# Shaping a nanobody against ribose 5-phosphate isomerase

Target, ribose 5-phosphate isomerase from Clostridium: MEINSKYEKIIEFVCKYKNISQDELLKILKDRNCKYIFLLLLKKYKCVDLDVINSYFPDYSKKSLNYSLKKAKEKFFINKEFRDEYFEIEDDIKKSL

Starting nanobody: QVQLVESGGGLVQAGGSLRLSCAASGATSSLRIMTWFRQAPGKEREFVAAVALGMDITTYLPSVKGRFTISRDNAKNTVYLQMSSLKPEDTAVYYCGGEGRSGSGINESGYYWGQGTQVTVSS

The predicted pose of the binder on its target:
């Protein structure tokens, strides 16, 4: 499955960059910066899909997704350090594809 | 290095429309964000709209949201600002700015500017 393969790659590289073990997967959504990078990467690869997200992160709501995407976008445009971190991870994902 | 060239400015009646273009040339693959700013006489330079290259995300100055649309033609390395329902208070020199990737051999600010294009909205 191509979309699930993209999710697995994105999760893998976010975890690697943030020093999160795969047993601690829920930390992606609990750390604000990590969550925002994850969601922006999903948007980049056209993978924002609540049903698929809930297959990896049970109980994630549509309201929380929409709010977090809005905040991630705002931070991306305001904060250069956050943008640099995003692109560093995105570059590594692109090279692995 | 990246060069940015704006075009499409001019004189238009209130309620009218204009489309500004910002053509990028040179090492354009390093560009991450393209932004439109404007500066009216006696005022500070003001953010208008931005687009993240490679993603379909945009942001707008609240006073232009719904009237202005920023877009990109990836094949032409060109960013547009479609302006509609123009008002006299939109009169300004409009500048295109581009943020490059850190460490990609760009200037001190990591930022490139065009020379600007005049938009004048008559009442």
């Amino acid at each position: 499955m191509e979309i699930n393969s993209k999710y697995e790659k994105i999760i893998e590289f976010v975890c690697k960059y943030k020093n999160i073990s795969q047993d601690e997967l829920l930390k992606i959504l609990k750390d604000r910066n990590c969550k925002y990078i994850f969601l922006l990467l999903l948007k980049k690869y056209k993978c924002v899909d609540l049903d698929v997200i809930n297959s990896y992160f049970p109980d994630y709501s549509k309201k929380s997704l929409n709010y977090s995407l809005k905040k991630a976008k705002e931070k991306f445009f305001i904060n250069k350090e956050f943008r640099d971190e995003y692109f560093e991870i995105e570059d590594d994902i692109k090279k692995s594809l | 290095q990246v060069q940015l060239v704006e075009s499409g400015g001019g004189l238009v009646q209130a309620g009218g429309s204009l489309r500004l273009s910002c053509a990028a040339s040179g090492a354009t693959s390093s560009l991450r964000i393209m932004t439109w700013f404007r500066q009216a006489p006696g005022k500070e330079r003001e953010f208008v709209a931005a687009v993240a290259l490679g993603m379909d995300i945009t942001t707008y100055l609240p006073s232009v949201k719904g009237r202005f649309t920023i877009s990109r033609d990836n094949a032409k390395n060109t960013v547009y600002l479609q302006m509609s329902s123009l008002k006299p208070e939109d009169t300004a020199v409009y500048y295109c700015g581009g943020e490059g990737r850190s460490g990609s051999g760009i200037n001190e600010s990591g930022y490139y500017w065009g020379q600007g294009t005049q938009v004048t909205v008559s009442s």

The site is mostly helical. Target Phe76, Phe77, Tyr86 and Phe87 offer aromatic surface among charged residues such as Lys44, Arg83, Glu90 and Asp91. The binder's CDR1 and CDR2 loops cover the rings, while CDR3 supplies salt bridges. Numbering runs sequentially along each chain, without an antibody scheme.

Nothing here is measured; all structures and outcomes are predicted. Each trial modifies the template, meaning the best design so far.

## Trial 1

Problem: What impact does I33V+G54S have on binding strength?

Solution: Predicted strength increases, and this variant becomes the template. In CDR2, Ser54 keeps glycine's backbone hydrogen bond to target Lys44 and adds a hydrogen bond to target Glu90. In CDR1, Ile33 touches target Phe76, Phe77 and Arg83; of these, the smaller valine keeps Phe76. The new bond plausibly helps, but neither replacement is tested alone.

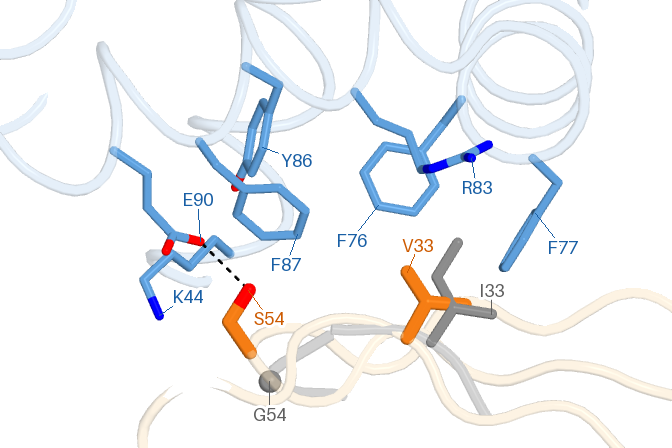
I33V+G54S, with old side chains in gray, new ones in orange, and target residues, including Lys44, Phe76 and Glu90, in blue. Each close-up shows one of several predicted models, with close polar atoms joined by dashes; the text goes by what most predictions agree on, which may be fewer bonds.

## Trial 2

Problem: With S104Y, does the binder become less sticky toward the target?

Solution: No, it is predicted to be about equally sticky, and the template stays. Neither serine nor tyrosine makes lasting target contact from this CDR3 position, so the ring apparently finds no partner.

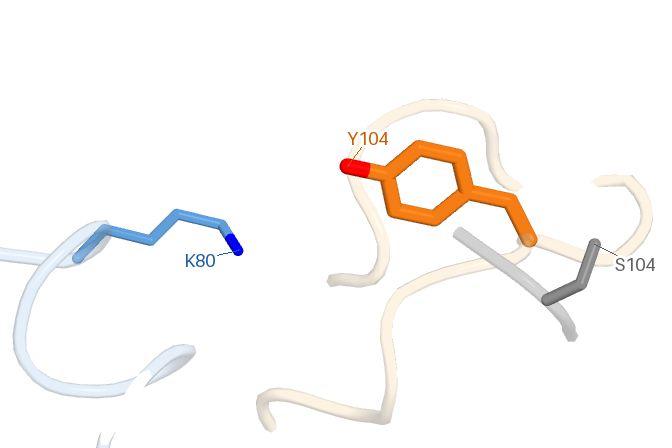
S104Y and target Lys80, with the old binder overlaid on the new pose.

## Trial 3

Problem: Would R101H be preferred over the template for engaging the target?

Solution: No, neither is expected to bind better, so arginine remains. Arg101 in CDR3 forms a salt bridge with target Asp91, whereas histidine rests against target Asp84 and Phe87. The new packing may offset the lost charge pair.

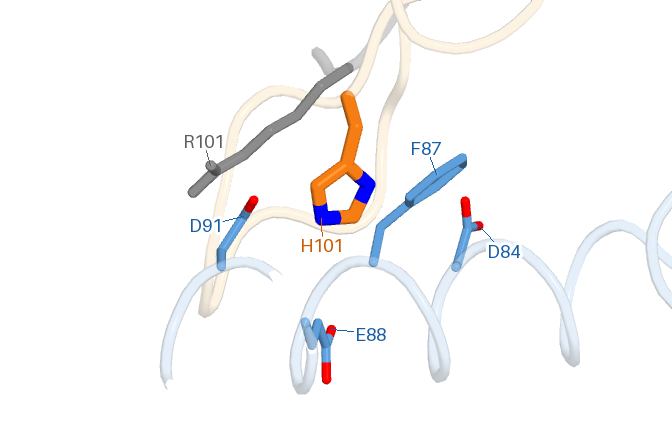
R101H with target Asp84, Phe87, Glu88 and Asp91.

## Trial 4

Problem: What is E99L likely to do to binding?

Solution: Diminish it, by prediction, so the template keeps Glu99. This CDR3 glutamate forms a salt bridge with target Arg83, although it lies near the like-charged Asp84. Leucine holds no steady contact, and binder Ser54 loses its backbone bond to target Lys44. Binder Ala52 and Arg101 gain contacts without making up the difference, which suggests that the bridge is worth the nearby repulsion.

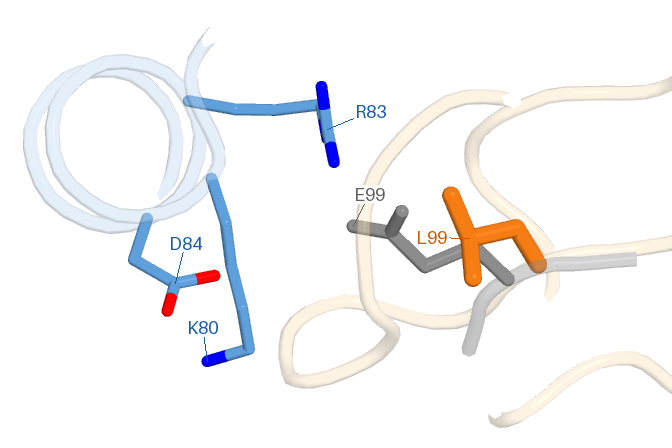
E99L with target Lys80, Arg83 and Asp84.

## Trial 5

Problem: For binding, is I106Y an upgrade or a downgrade?

Solution: Neither; it is modelled as a sideways move and is not kept. This CDR3 position has no stable hold on the target with either isoleucine or tyrosine.

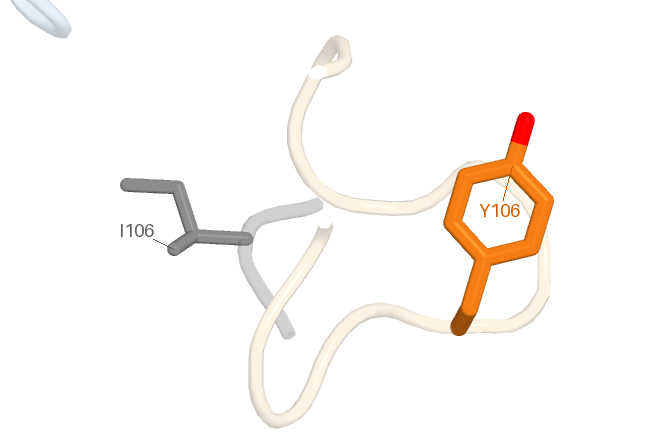
I106Y, with the old binder overlaid on the new pose and no target residue near enough to draw.

## Trial 6

Problem: How does S54K affect binding strength?

Solution: Computed strength falls sharply, and Ser54 stays. Lysine only grazes target Lys44, giving up serine's hydrogen bonds to that residue and to Glu90. Binder Met55 also loses target Lys44, and binder Arg32 trades its bridge with target Asp91 for one with Asp84, near the positive Lys80 and Arg83. A long, positive side chain beside a target lysine may unsettle the fit through both size and charge.

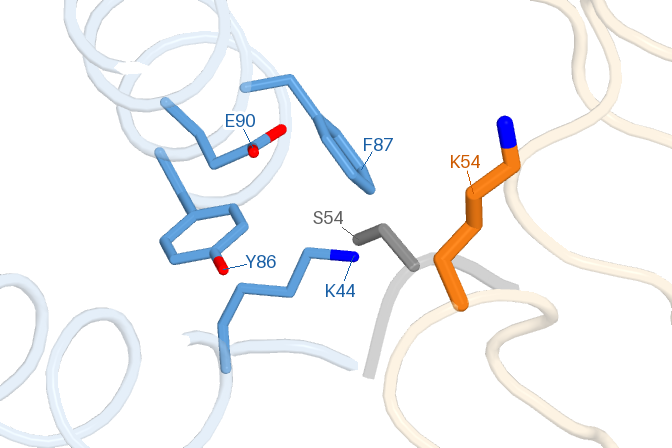
S54K with target Lys44, Tyr86, Phe87 and Glu90.

## Trial 7

Problem: Does S54M make the binder less sticky?

Solution: Yes, far less sticky in the prediction, so the template stands. Methionine preserves the backbone bond to target Lys44 but loses the bond to target Glu90. Since it is neutral, charge alone cannot explain both results at this position. A preference for a small, hydrogen-bonding side chain would.

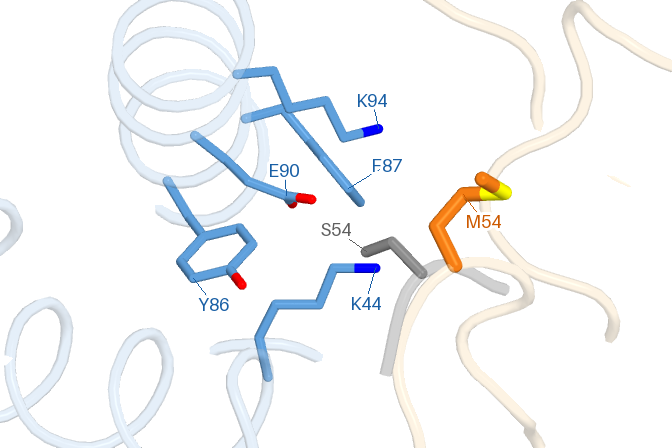
S54M with target Lys44, Tyr86, Glu90 and Lys94.

## Trial 8

Problem: Would A50L be preferred over the template?

Solution: No, the template is predicted to bind far better and is retained. Ala50 in CDR2 sits against target Phe77. With leucine, no reliable binding arrangement emerges, so its contacts cannot be read. Crowding against the ring is a reasonable guess.

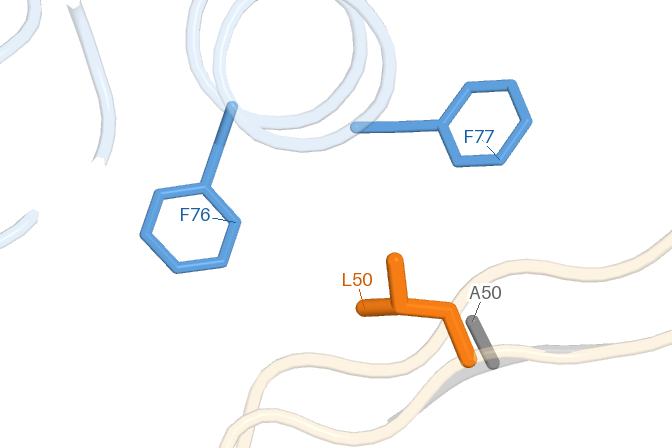
A50L with target Phe76 and Phe77.

## Trial 9

Problem: What is A50G likely to do to binding?

Solution: It is expected to diminish it, and Ala50 stays. Without the methyl group, this position hardly reaches target Phe77, and binder Ile57 loses target Phe76. New contacts, from binder Phe47 to target Phe77 and binder Arg32 to target Glu90, do not compensate. Between glycine and leucine, alanine seems to match the available space.

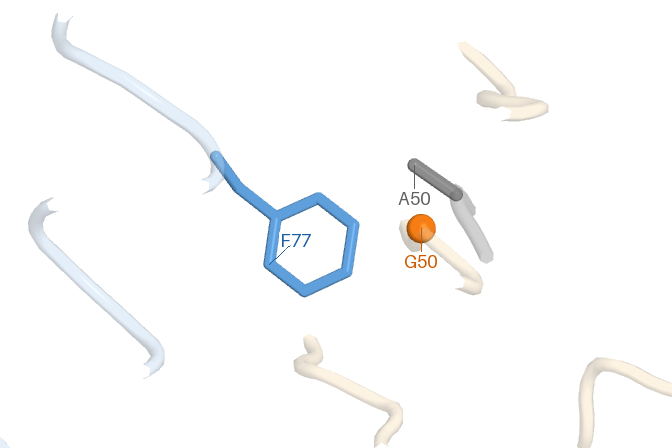
A50G with target Phe77.

## Trial 10

Problem: Is R101L an upgrade or a downgrade for binding?

Solution: Neither, as computed, so the template is unchanged. Leucine exchanges the bridge to target Asp91 for packing against target Asp84, Phe87 and Glu88. Meanwhile, target Lys80 gains a salt bridge from binder Glu99 and a backbone hydrogen bond from binder Gly100. As with histidine, gains and losses appear to balance.

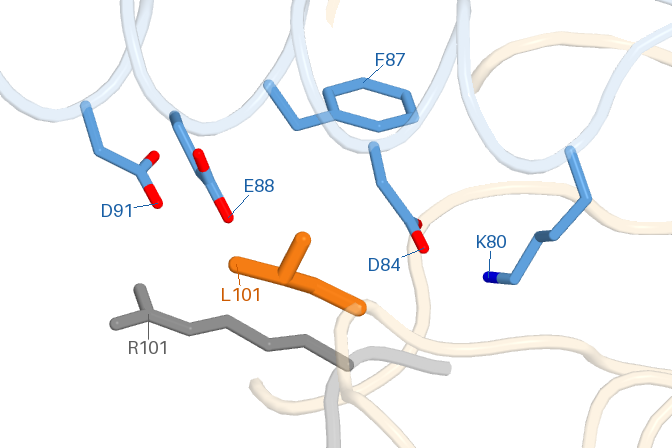
R101L with target Lys80, Asp84, Phe87, Glu88 and Asp91.

## Trial 11

Problem: What impact does A52M have on binding strength?

Solution: Predicted strength decreases greatly, and the replacement is dropped. Ala52 in CDR2 touches target Phe76; methionine also reaches Tyr86 and Phe87, while binder Met55 shifts from target Phe76 to Lys43. Touching more residues need not mean fitting better, and the extra bulk may displace its neighbor.

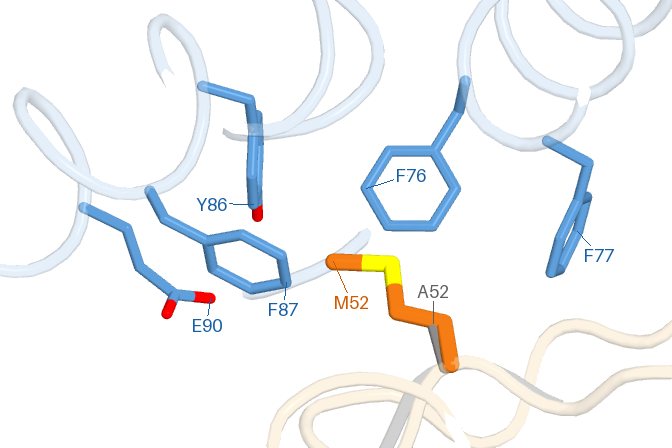
A52M with target Phe76, Phe77, Tyr86 and Phe87.

## Trial 12

Problem: With S54I+I57L, does the binder become less sticky?

Solution: Yes, it is modelled as far less sticky, and neither replacement is kept. In the template, Ser54 bonds to target Lys44 and Glu90, while Ile57 lies against target Lys43, Lys73, Phe76 and Phe77. The variant cannot be placed on the target with confidence. Losing serine's hydroxyl would fit the earlier results, but either CDR2 change could be responsible.

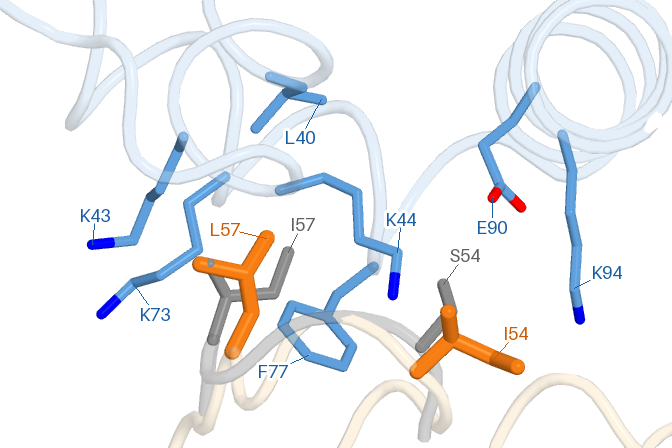
S54I+I57L with target Lys43, Lys44, Lys73, Phe77 and Glu90.

## Trial 13

Problem: Would M55I be preferred over the template for engaging the target?

Solution: Yes, it is predicted to bind better and becomes the template. In CDR2, isoleucine keeps methionine's contacts with target Leu40, Lys44 and Tyr86 but loses Phe76. The contacts alone do not explain the gain. Perhaps a branched, less flexible side chain gives up less freedom on binding.

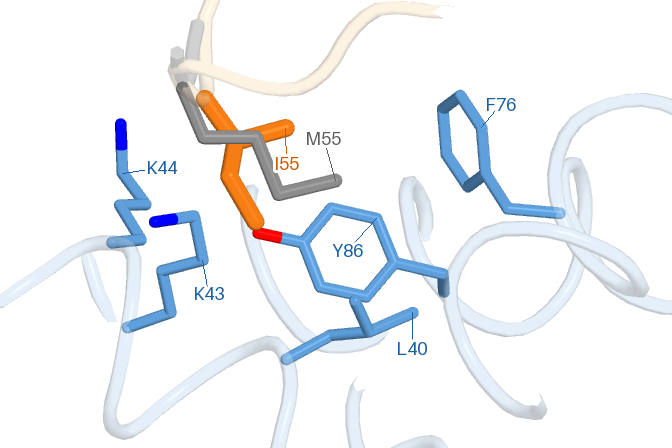
M55I with target Leu40, Lys44, Phe76 and Tyr86.

## Trial 14

Problem: What is I57W likely to do to binding?

Solution: Diminish it greatly, by prediction, so Ile57 remains in CDR2. Tryptophan retains target Lys43, Lys73 and Phe77 and adds Leu40 and Leu69, but loses Phe76. Despite some new contacts nearby, binder Ile55 loses target Leu40 and binder Val33 loses target Phe87. The large ring seems to rearrange packing that already fits.

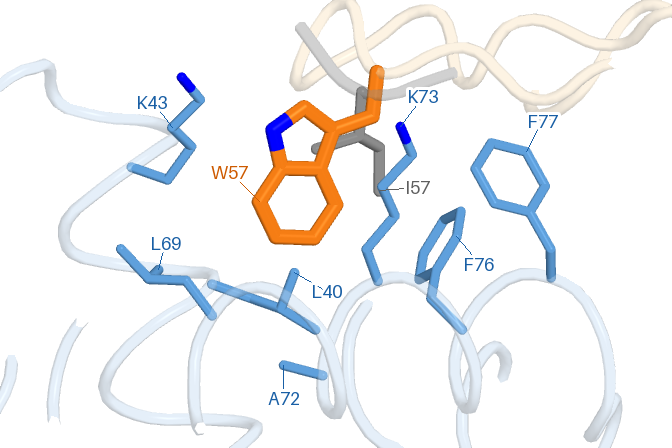
I57W with target Leu40, Leu69, Lys73, Phe76 and Phe77.

## Trial 15

Problem: For binding, is N107G an upgrade or a downgrade?

Solution: Neither; computed binding is about the same, and the template keeps Asn107. This CDR3 position makes no persistent target contact before or after, which probably explains the indifference.

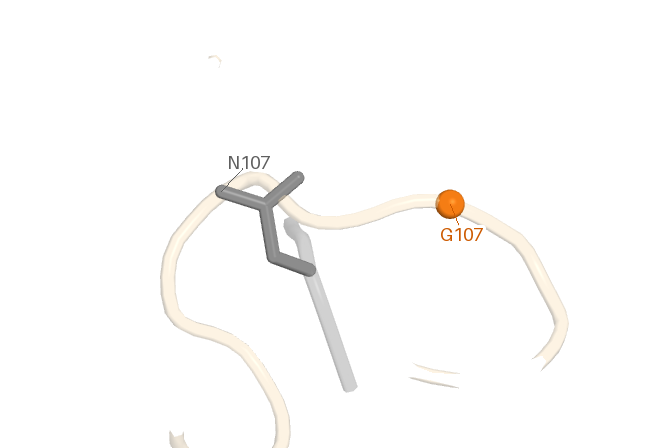
N107G, with the old binder overlaid on the new pose and no target residue within drawing range.

## Trial 16

Problem: How does A52P affect binding strength?

Solution: Predicted strength increases, and proline joins the template. Alanine touches target Phe76, while proline touches both Phe76 and Phe77. Its compact ring may fill the space without methionine's long reach, and may also steady CDR2.

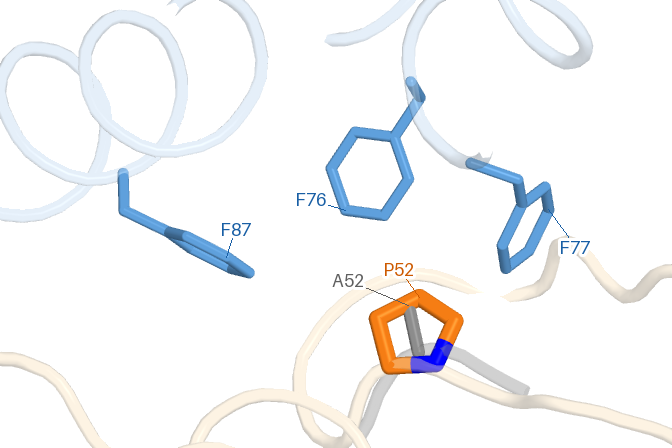
A52P with target Phe76, Phe77 and Phe87.

## The final design

The best design carries I33V+A52P+G54S+M55I. It is predicted to bind far better than the start, with a confidently modelled interface.

Final sequence: QVQLVESGGGLVQAGGSLRLSCAASGATSSLRVMTWFRQAPGKEREFVAAVPLSIDITTYLPSVKGRFTISRDNAKNTVYLQMSSLKPEDTAVYYCGGEGRSGSGINESGYYWGQGTQVTVSS

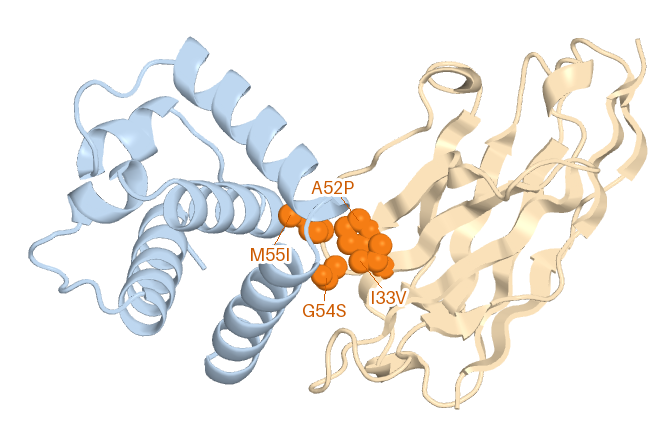
The final complex, with the target pale blue, the binder pale orange, and side chains that differ from the start as orange spheres.

## What this target wants

The predictions favor compact, nonpolar side chains over target Phe76, Phe77 and Phe87, supplied by binder Val33, Ala50, Pro52 and Ile57, with Thr59 also meeting target Phe77. Beside them, branched Ile55 suits target Leu40 and Lys44.

Among the polar contacts, they favor a small hydrogen-bond donor at binder position 54, facing target Glu90, and an acid at position 99, facing target Arg83. In the final model, binder Asp56 also pairs with target Lys46, and binder Arg32 and Arg101 with target Asp91, although histidine or leucine serves about as well at 101.

They disfavor bulky replacements at binder positions 50, 52, 54 and 57, as well as removing the methyl at 50 or swapping the acid at 99 for leucine. The replacements tried at 104, 106 and 107, which have no steady contact with the target, bring no predicted benefit.